# Side-chain swaps in a minibinder for a DUF218 protein

The target is a bacterial DUF218 domain-containing protein.

Target sequence: MRKKKKGVCTMNMQVESATKKLLEFFTEHTRFEELPDADIIVVFGHYDQRVAQQAAYLWQMGKARHIIIAGKGGSGIPREYETEADFYAALMIGRGIPKEAILLEKTSTNSLENVQKGMEVWKAAGIDPKTIIACSIPLLLRRSCATLRKQCPNTVVHGSAFKMREDEWFSWDRLMRIVAEVDRLDQYAEKGDIETVEIPPHIRSAVQTVKLYCIA

Starting minibinder: SAAEELAGEFDFNDDAKDQFFIMYKFFVDVTGEEPSPGNPEVAKRFLDIFFKNSEEAKGYKRR

Co-folded model of the target and the binder:
């Protein structure tokens, strides 16, 4: 019993370190000071308002002239909005972003479709981007960037995400989502949906540490 | 699948099902064992872990 309790304390510290490594790896974030100006910001729809806040901030700082918001669904958005794109547009307009800067894609249900259908929208608006800033929740940012790179191969893609507090990702349910993202990177690259993401050995080790914790 | 058969013994909502299947895969990956109604010792070990830990599983009980 005492060894098991002591082992649990050690595992929790190891799991915290591993989880930090995983989140830092998945958050392919370019610091604002190093973030180049882009032709567009592409926002991957979600229920977390901070994605929209980050994109609005970047636009207000002059990082791009247009914001593309993609996403149909999400049971986590307020009921008065039909889509994630509508929800995020309302948040950005409420922060002072002019409607004319925002282009909406409202039918996509996954990251591949967010990009493919978002491309249809910005092409129809006469936009041919060379540099893109991607905004998504931190956990999904690397995959979002990899999706854009595969689907828009002549573009340079930079990711930008809000910073999560450490206490937001130390739950069993969130650790499971973090670990599941590693499998998605591999699976989606094999399917050709995203560029191959090289996953370093220390990240794969961190995955195993968290998996063992979730099963214990 | 064995995962679907086992999950079918509960009236999970979509969120609880999602967590159930993610955890099921982790269990199989780590242990090499497949929880199923036909393997009740393995199923019990998996279900004990899931119901102890998952917030989405709170309020559900075995049939």
């Amino acid at each position: 019993m005492r060894k098991k309790k002591k082992g649990v304390c050690t595992m929790n510290m190891q799991v915290e370190s591993a989880t930090k490594k995983l989140l830092e790896f998945f958050t392919e974030h370019t610091r604002f000071e190093e973030l180049p100006d882009a032709d567009i910001i592409v926002v991957f729809g979600h229920y977390d308002q901070r994605v929209a806040q980050q994109a609005a901030y970047l636009w207000q700082m002059g990082k791009a002239r247009h914001i593309i918001i993609a996403g149909k669904g999400g049971s986590g958005i307020p009921r008065e909005y039909e889509t994630e794109a509508d929800f995020y547009a309302a948040l950005m307009i409420g922060r002072g972003i002019p409607k004319e800067a925002i282009l909406l894609e409202k039918t996509s249900t996954n990251s591949l479709e967010n990009v493919q259908k978002g491309m249809e929208v910005w092409k129809a608006a006469g936009i041919d981007p060379k540099t893109i800033i991607a905004c998504s929740i931190p956990l999904l940012l690397r995959r979002s960037c990899a999706t854009l790179r595969k689907q828009c191969p002549n573009t340079v893609v930079h990711g930008s995400a809000f910073k999560m507090r450490e206490d937001e990702w130390f739950s069993w349910d969130r650790l499971m989502r973090i670990v599941a993202e590693v499998d998605r990177l591999d699976q989606y690259a094999e399917k050709g949906d995203i560029e191959t993401v090289e996953i370093p050995p220390h990240i794969r080790s961190a995955v195993q540490t968290v998996k063992l914790y979730c099963i214990a | 699948s064995a995962a679907e058969e086992l999950a079918g013994e509960f009236d999970f909502n979509d969120d609880a099902k999602d967590q159930f299947f993610i955890m099921y895969k982790f269990f199989v990956d780590v242990t090499g064992e497949e929880p199923s109604p036909g393997n009740p010792e393995v199923a019990k070990r998996f279900l004990d872990i899931f119901f102890k830990n998952s917030e989405e599983a709170k309020g559900y009980k075995r049939r």

All structures and binding outcomes here are computed predictions, not laboratory measurements.

## Ser54Asp

What happens when the binder's loop residue Ser54 becomes aspartate? Predicted affinity decreases, and the starting sequence remains the working design. Serine rests against the target's Trp172, whereas the variant cannot be placed reliably. A negative charge may be unwelcome so near the target's Asp173.

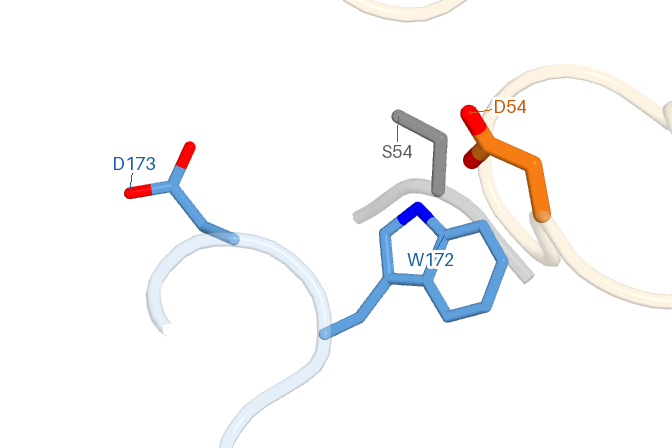
Ser54Asp near the target's Trp172 and Asp173, with the old side chain gray, the new one orange and target residues blue. Dashes in these pictures mark polar contacts in a single prediction; the text follows the consensus of the predictions, so the two can differ.

## Phe27Leu, Asn53Glu and Glu55Asp

How does the binder take Phe27Leu in helix 2, Asn53Glu in helix 3 and Glu55Asp in the following loop? It comes out far behind in the prediction, so none is kept. Asn53 lies against the target's Trp172, while Phe27 and Glu55 only graze the target's Ile215 and Asp173, respectively. The variant has no trustworthy bound model, and no single swap can be blamed.

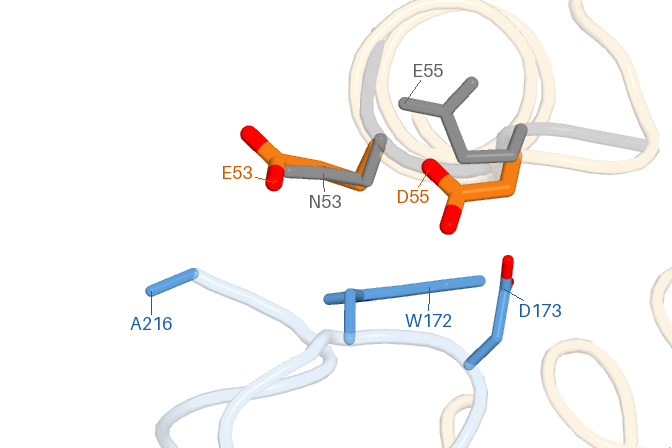
Asn53Glu and Glu55Asp, overlaid on the earlier pose, with the target's Trp172, Asp173 and Ala216.

## Phe26Val

What if Phe26 in the binder's helix 2 shrinks to valine? Predicted affinity increases sharply, and this becomes the working design. Phenylalanine touches the target's Met176, Val179, Ala180 and Lys211; valine reaches only Met176 and Lys211.

Elsewhere, the binder's Gln19 gains hydrogen bonds to the target's Asp173 and Arg177, and the binder's Glu56 gains a backbone hydrogen bond with that aspartate. The ring may have been keeping the partners from settling together, despite its many contacts.

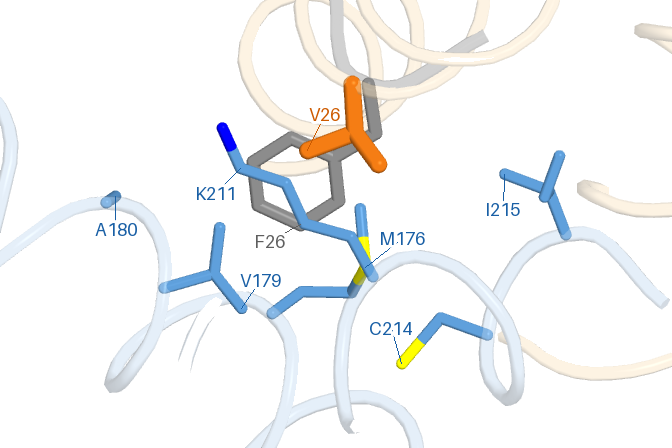
Phe26Val among the target's Met176, Val179, Ala180 and Lys211.

## Asp18Glu

Does lengthening the binder's Asp18 to glutamate matter? Predicted affinity is essentially unchanged, and aspartate stays. Either acid reaches from helix 2 to form salt bridges with the target's Arg177 and Arg184, whose flexible side chains probably absorb the difference.

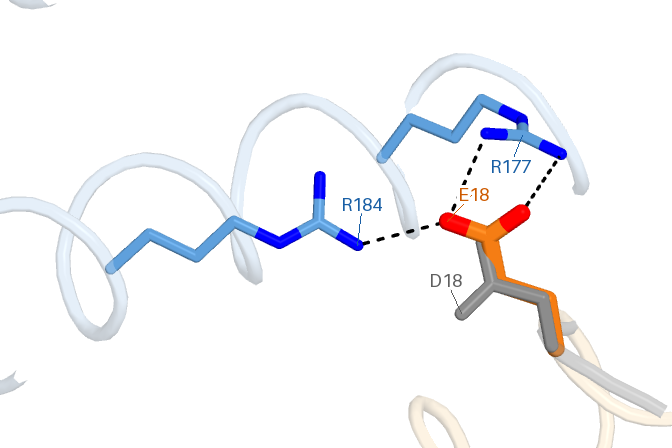
Asp18Glu beside the target's Arg177 and Arg184.

## Gln19Lys

How does lysine fare in place of the binder's Gln19, also in helix 2? It comes out behind in the prediction and is dropped. Lysine still touches the target's Asp173, but loses glutamine's hydrogen bonds to it and to the target's Arg177, which may repel the new positive charge. The binder also loses Glu56's backbone bond and the contact between its Phe50 and the target's Trp172.

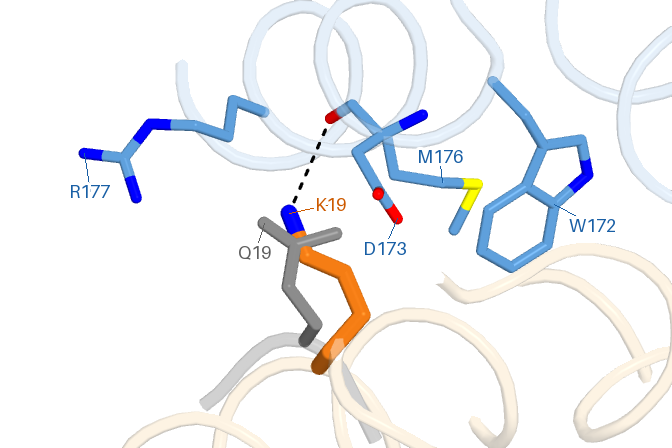
Gln19Lys with the target's Trp172, Asp173, Met176 and Arg177.

## Ile49Gln

What does a polar glutamine do at Ile49 in the binder's helix 3? Predicted affinity decreases, so isoleucine remains. The swap trades nonpolar packing against the target's Ile215 for a hydrogen bond to its backbone, and the binder's Phe50 loses touch with the target's Trp172. The new bond apparently does not repay the lost packing.

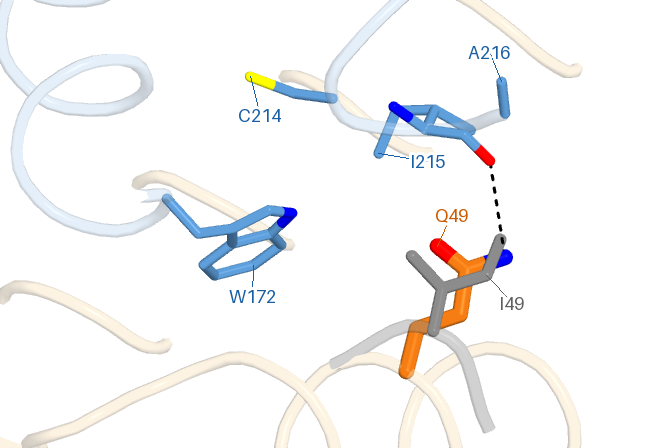
Ile49Gln near the target's Trp172, Cys214, Ile215 and Ala216.

## Asn53Met

And if Asn53, further along the binder's helix 3, becomes methionine? The variant falls far behind in the prediction and is set aside. Asparagine sits against the target's Trp172, where a greasy side chain might seem at home, yet methionine yields no dependable binding arrangement. The contacts do not explain why.

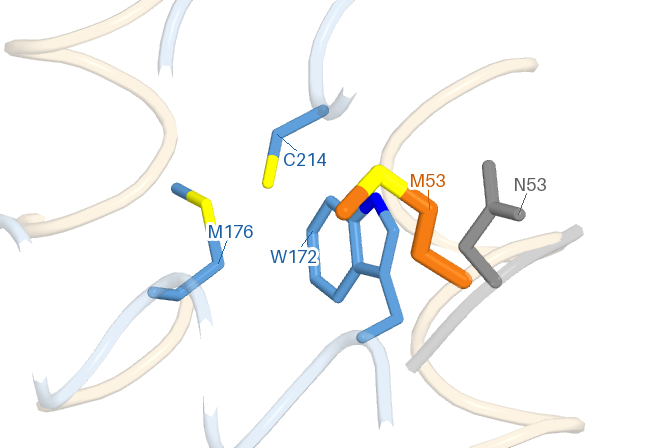
Asn53Met, overlaid on the earlier pose, with the target's Trp172, Met176 and Cys214.

## Asp29Trp

What comes of replacing Asp29 in the binder's helix 2 with tryptophan? Predicted affinity decreases steeply, and aspartate is retained. Although near the target's like-charged Asp183, it forms a salt bridge with the target's Lys211. With tryptophan, the binder's placement is uncertain; the lost charge, the added bulk or both could be responsible.

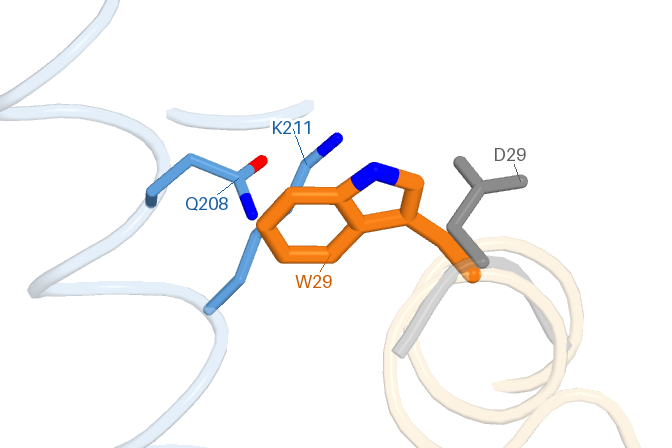
Asp29Trp, overlaid on the earlier pose, with the target's Gln208 and Lys211.

## Met23Ile, Asp29Tyr and Ile49Val

How do Met23Ile and Asp29Tyr in the binder's helix 2 combine with Ile49Val in helix 3? They come out far behind in the prediction, and all are discarded. In the working design, Met23 touches the target's Trp172 and Met176, Asp29 pairs with its Lys211, and Ile49 meets its Ile215. No convincing complex emerges for the variant. A ring at position 29 echoes the previous step, but its share cannot be separated out.

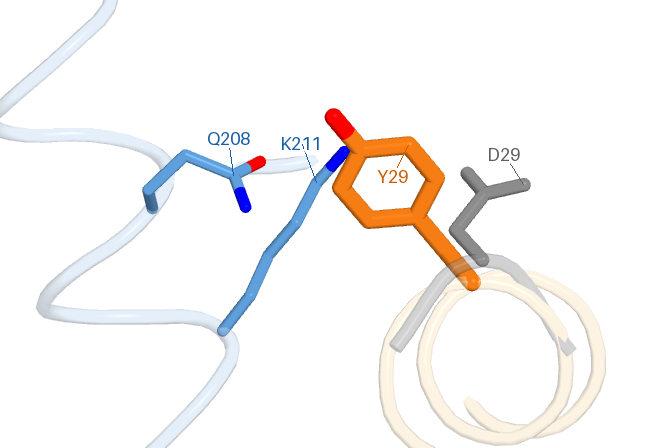
Asp29Tyr, overlaid on the earlier pose, with the target's Gln208 and Lys211.

## Met23Phe

What about phenylalanine at the binder's Met23? Predicted affinity increases, and the swap joins the working design. The ring keeps methionine's contacts with the target's Trp172 and Met176 and also reaches its Ile215. A broad, rigid side chain plausibly covers this nonpolar patch more fully.

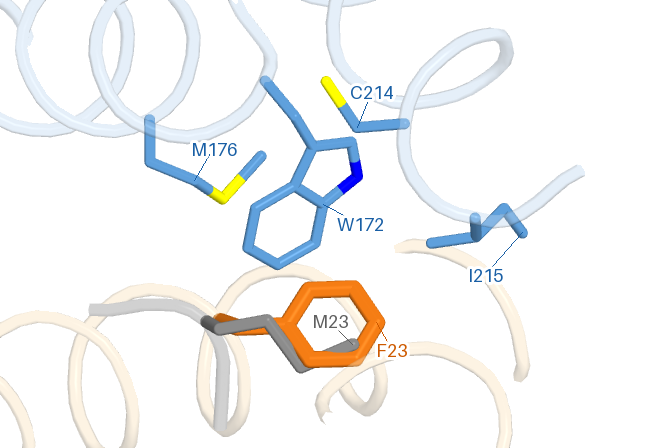
Met23Phe among the target's Trp172, Met176, Cys214 and Ile215.

## Lys52Arg, Glu56Leu and Tyr60Val

What follows from Lys52Arg in the binder's helix 3, together with the loop swaps Glu56Leu and Tyr60Val? The trio comes out ahead in the prediction and is carried forward.

Arg52 hydrogen-bonds to the backbone of the target's Ala216, where lysine had no lasting contact. Leu56 keeps the backbone bond with the target's Asp173 while removing a negative charge beside it, which may ease repulsion. Neither residue at position 60 steadily engages the target. Meanwhile, the binder's Gln19 shifts its packing from the target's Asp173 to Trp172 and Met176, the binder's Glu55 settles against Asp173, and its Val26 leaves Met176. This step alone cannot assign credit.

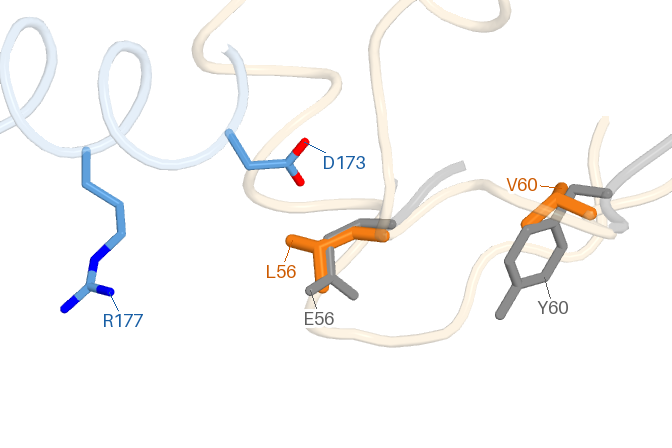
Glu56Leu and Tyr60Val, with the target's Asp173 and Arg177.

## Phe23Ala, Lys25Tyr and Ile49Tyr

Where do Phe23Ala and Lys25Tyr in helix 2, plus Ile49Tyr in helix 3, leave the binder? Predicted affinity decreases, and the working design stands. Ala23 touches the target's Trp172 but no longer its Met176 or Ile215, and Tyr25 forfeits a salt bridge to the target's Asp183.

Tyr49 keeps contact with Ile215 and adds hydrogen bonds to the target's Trp172 and Cys214 backbone, while other contacts come and go elsewhere. The losses in helix 2 may outweigh the gains, though the swaps are not tested separately.

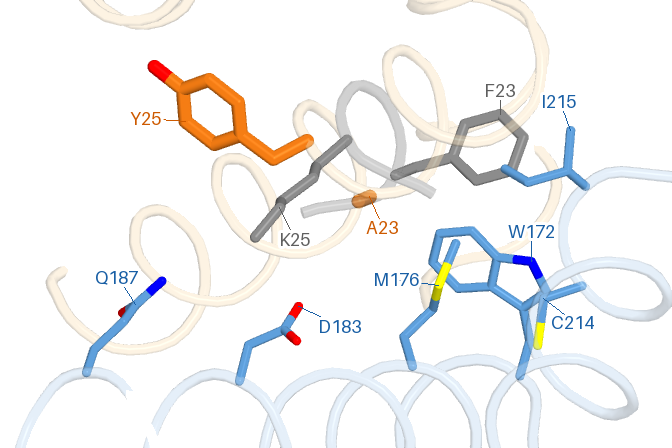
Phe23Ala and Lys25Tyr, with the target's Trp172, Met176, Asp183 and Ile215.

## Ser54His

How does histidine compare with the binder's loop residue Ser54? It comes out behind in the prediction, so serine stays. Histidine keeps the contact with the target's Trp172 and adds packing and a hydrogen bond to its Asp173. However, the binder's Gln19 trades packing for hydrogen bonds, and its Glu55 stops resting on Asp173. Since aspartate also trails here, the position may suit a small, neutral residue.

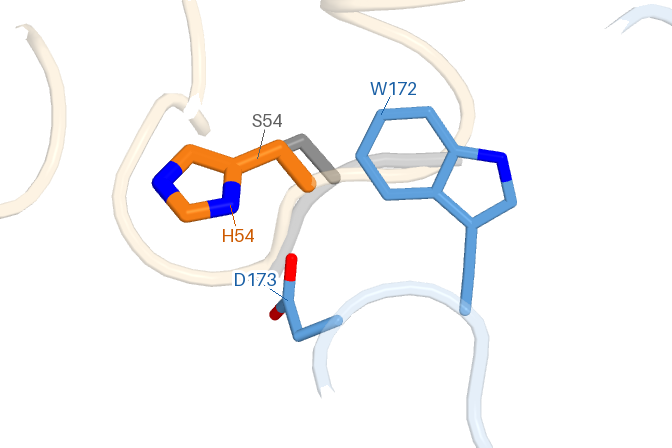
Ser54His beside the target's Trp172 and Asp173.

## Arg52Ala

What is the effect of trimming Arg52 in the binder's helix 3 to alanine? Predicted affinity holds about level, and the working design keeps arginine. The hydrogen bond to the target's Ala216 backbone disappears, while the binder's Asp15 gains one to the target's Ser75. Arginine thus looks dispensable, suggesting that the earlier trio's advantage owes more to its loop swaps.

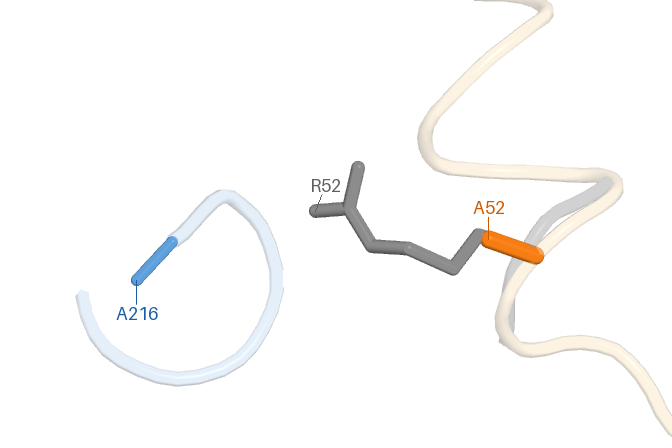
Arg52Ala next to the target's Ala216.

## Val26Trp

What if Val26 in the binder's helix 2 grows to tryptophan? Predicted affinity decreases greatly, and valine is kept. Valine now touches only the target's Lys211, whereas tryptophan also meets its Met176, Val179 and Cys214. As with phenylalanine, wider contact accompanies a poorer outcome, suggesting too little room for a ring.

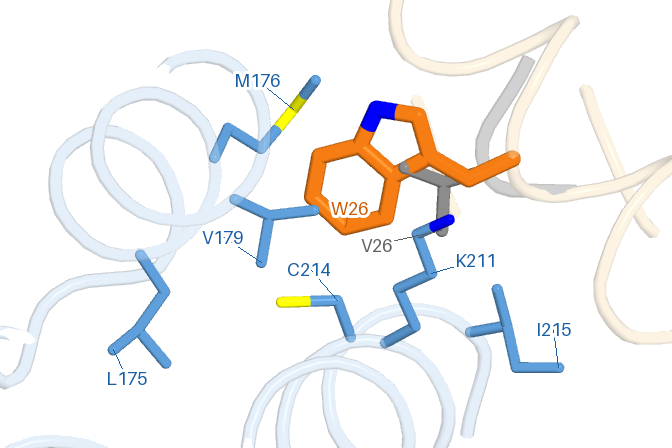
Val26Trp among the target's Met176, Val179, Lys211 and Cys214.

## The resulting design

The best design overall carries Met23Phe, Phe26Val, Lys52Arg, Glu56Leu and Tyr60Val. It comes out far ahead of the start in the prediction, with a confidently modelled interface.

Final sequence: SAAEELAGEFDFNDDAKDQFFIFYKVFVDVTGEEPSPGNPEVAKRFLDIFFRNSELAKGVKRR

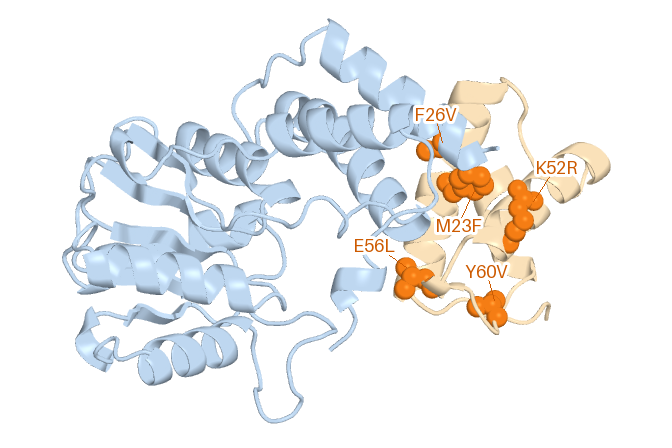
The whole final complex, with the target pale blue, the binder pale orange and side chains that differ from the start as orange spheres.

## What this target wants from a binder

The predictions favor nonpolar cover for the target's Trp172, Met176 and Ile215, supplied by the binder's Ile22, Phe23, Val30, Ile49 and Phe50. Size depends on position: phenylalanine beats methionine at 23, while compact valine far outdoes either ring tried at 26.

Around that core, they favor glutamine at binder position 19 to hydrogen-bond with the target's Asp173, and retain the binder's Lys25 and Asp29 as partners for the target's Asp183 and Lys211. Against the target's Trp172, small, neutral, polar residues fare best at binder positions 53 and 54, and an uncharged residue at 56 may help.

The predictions argue against aromatic bulk at binder positions 26 and 29, lysine at 19, glutamine at 49, methionine at 53, and aspartate or histidine at 54.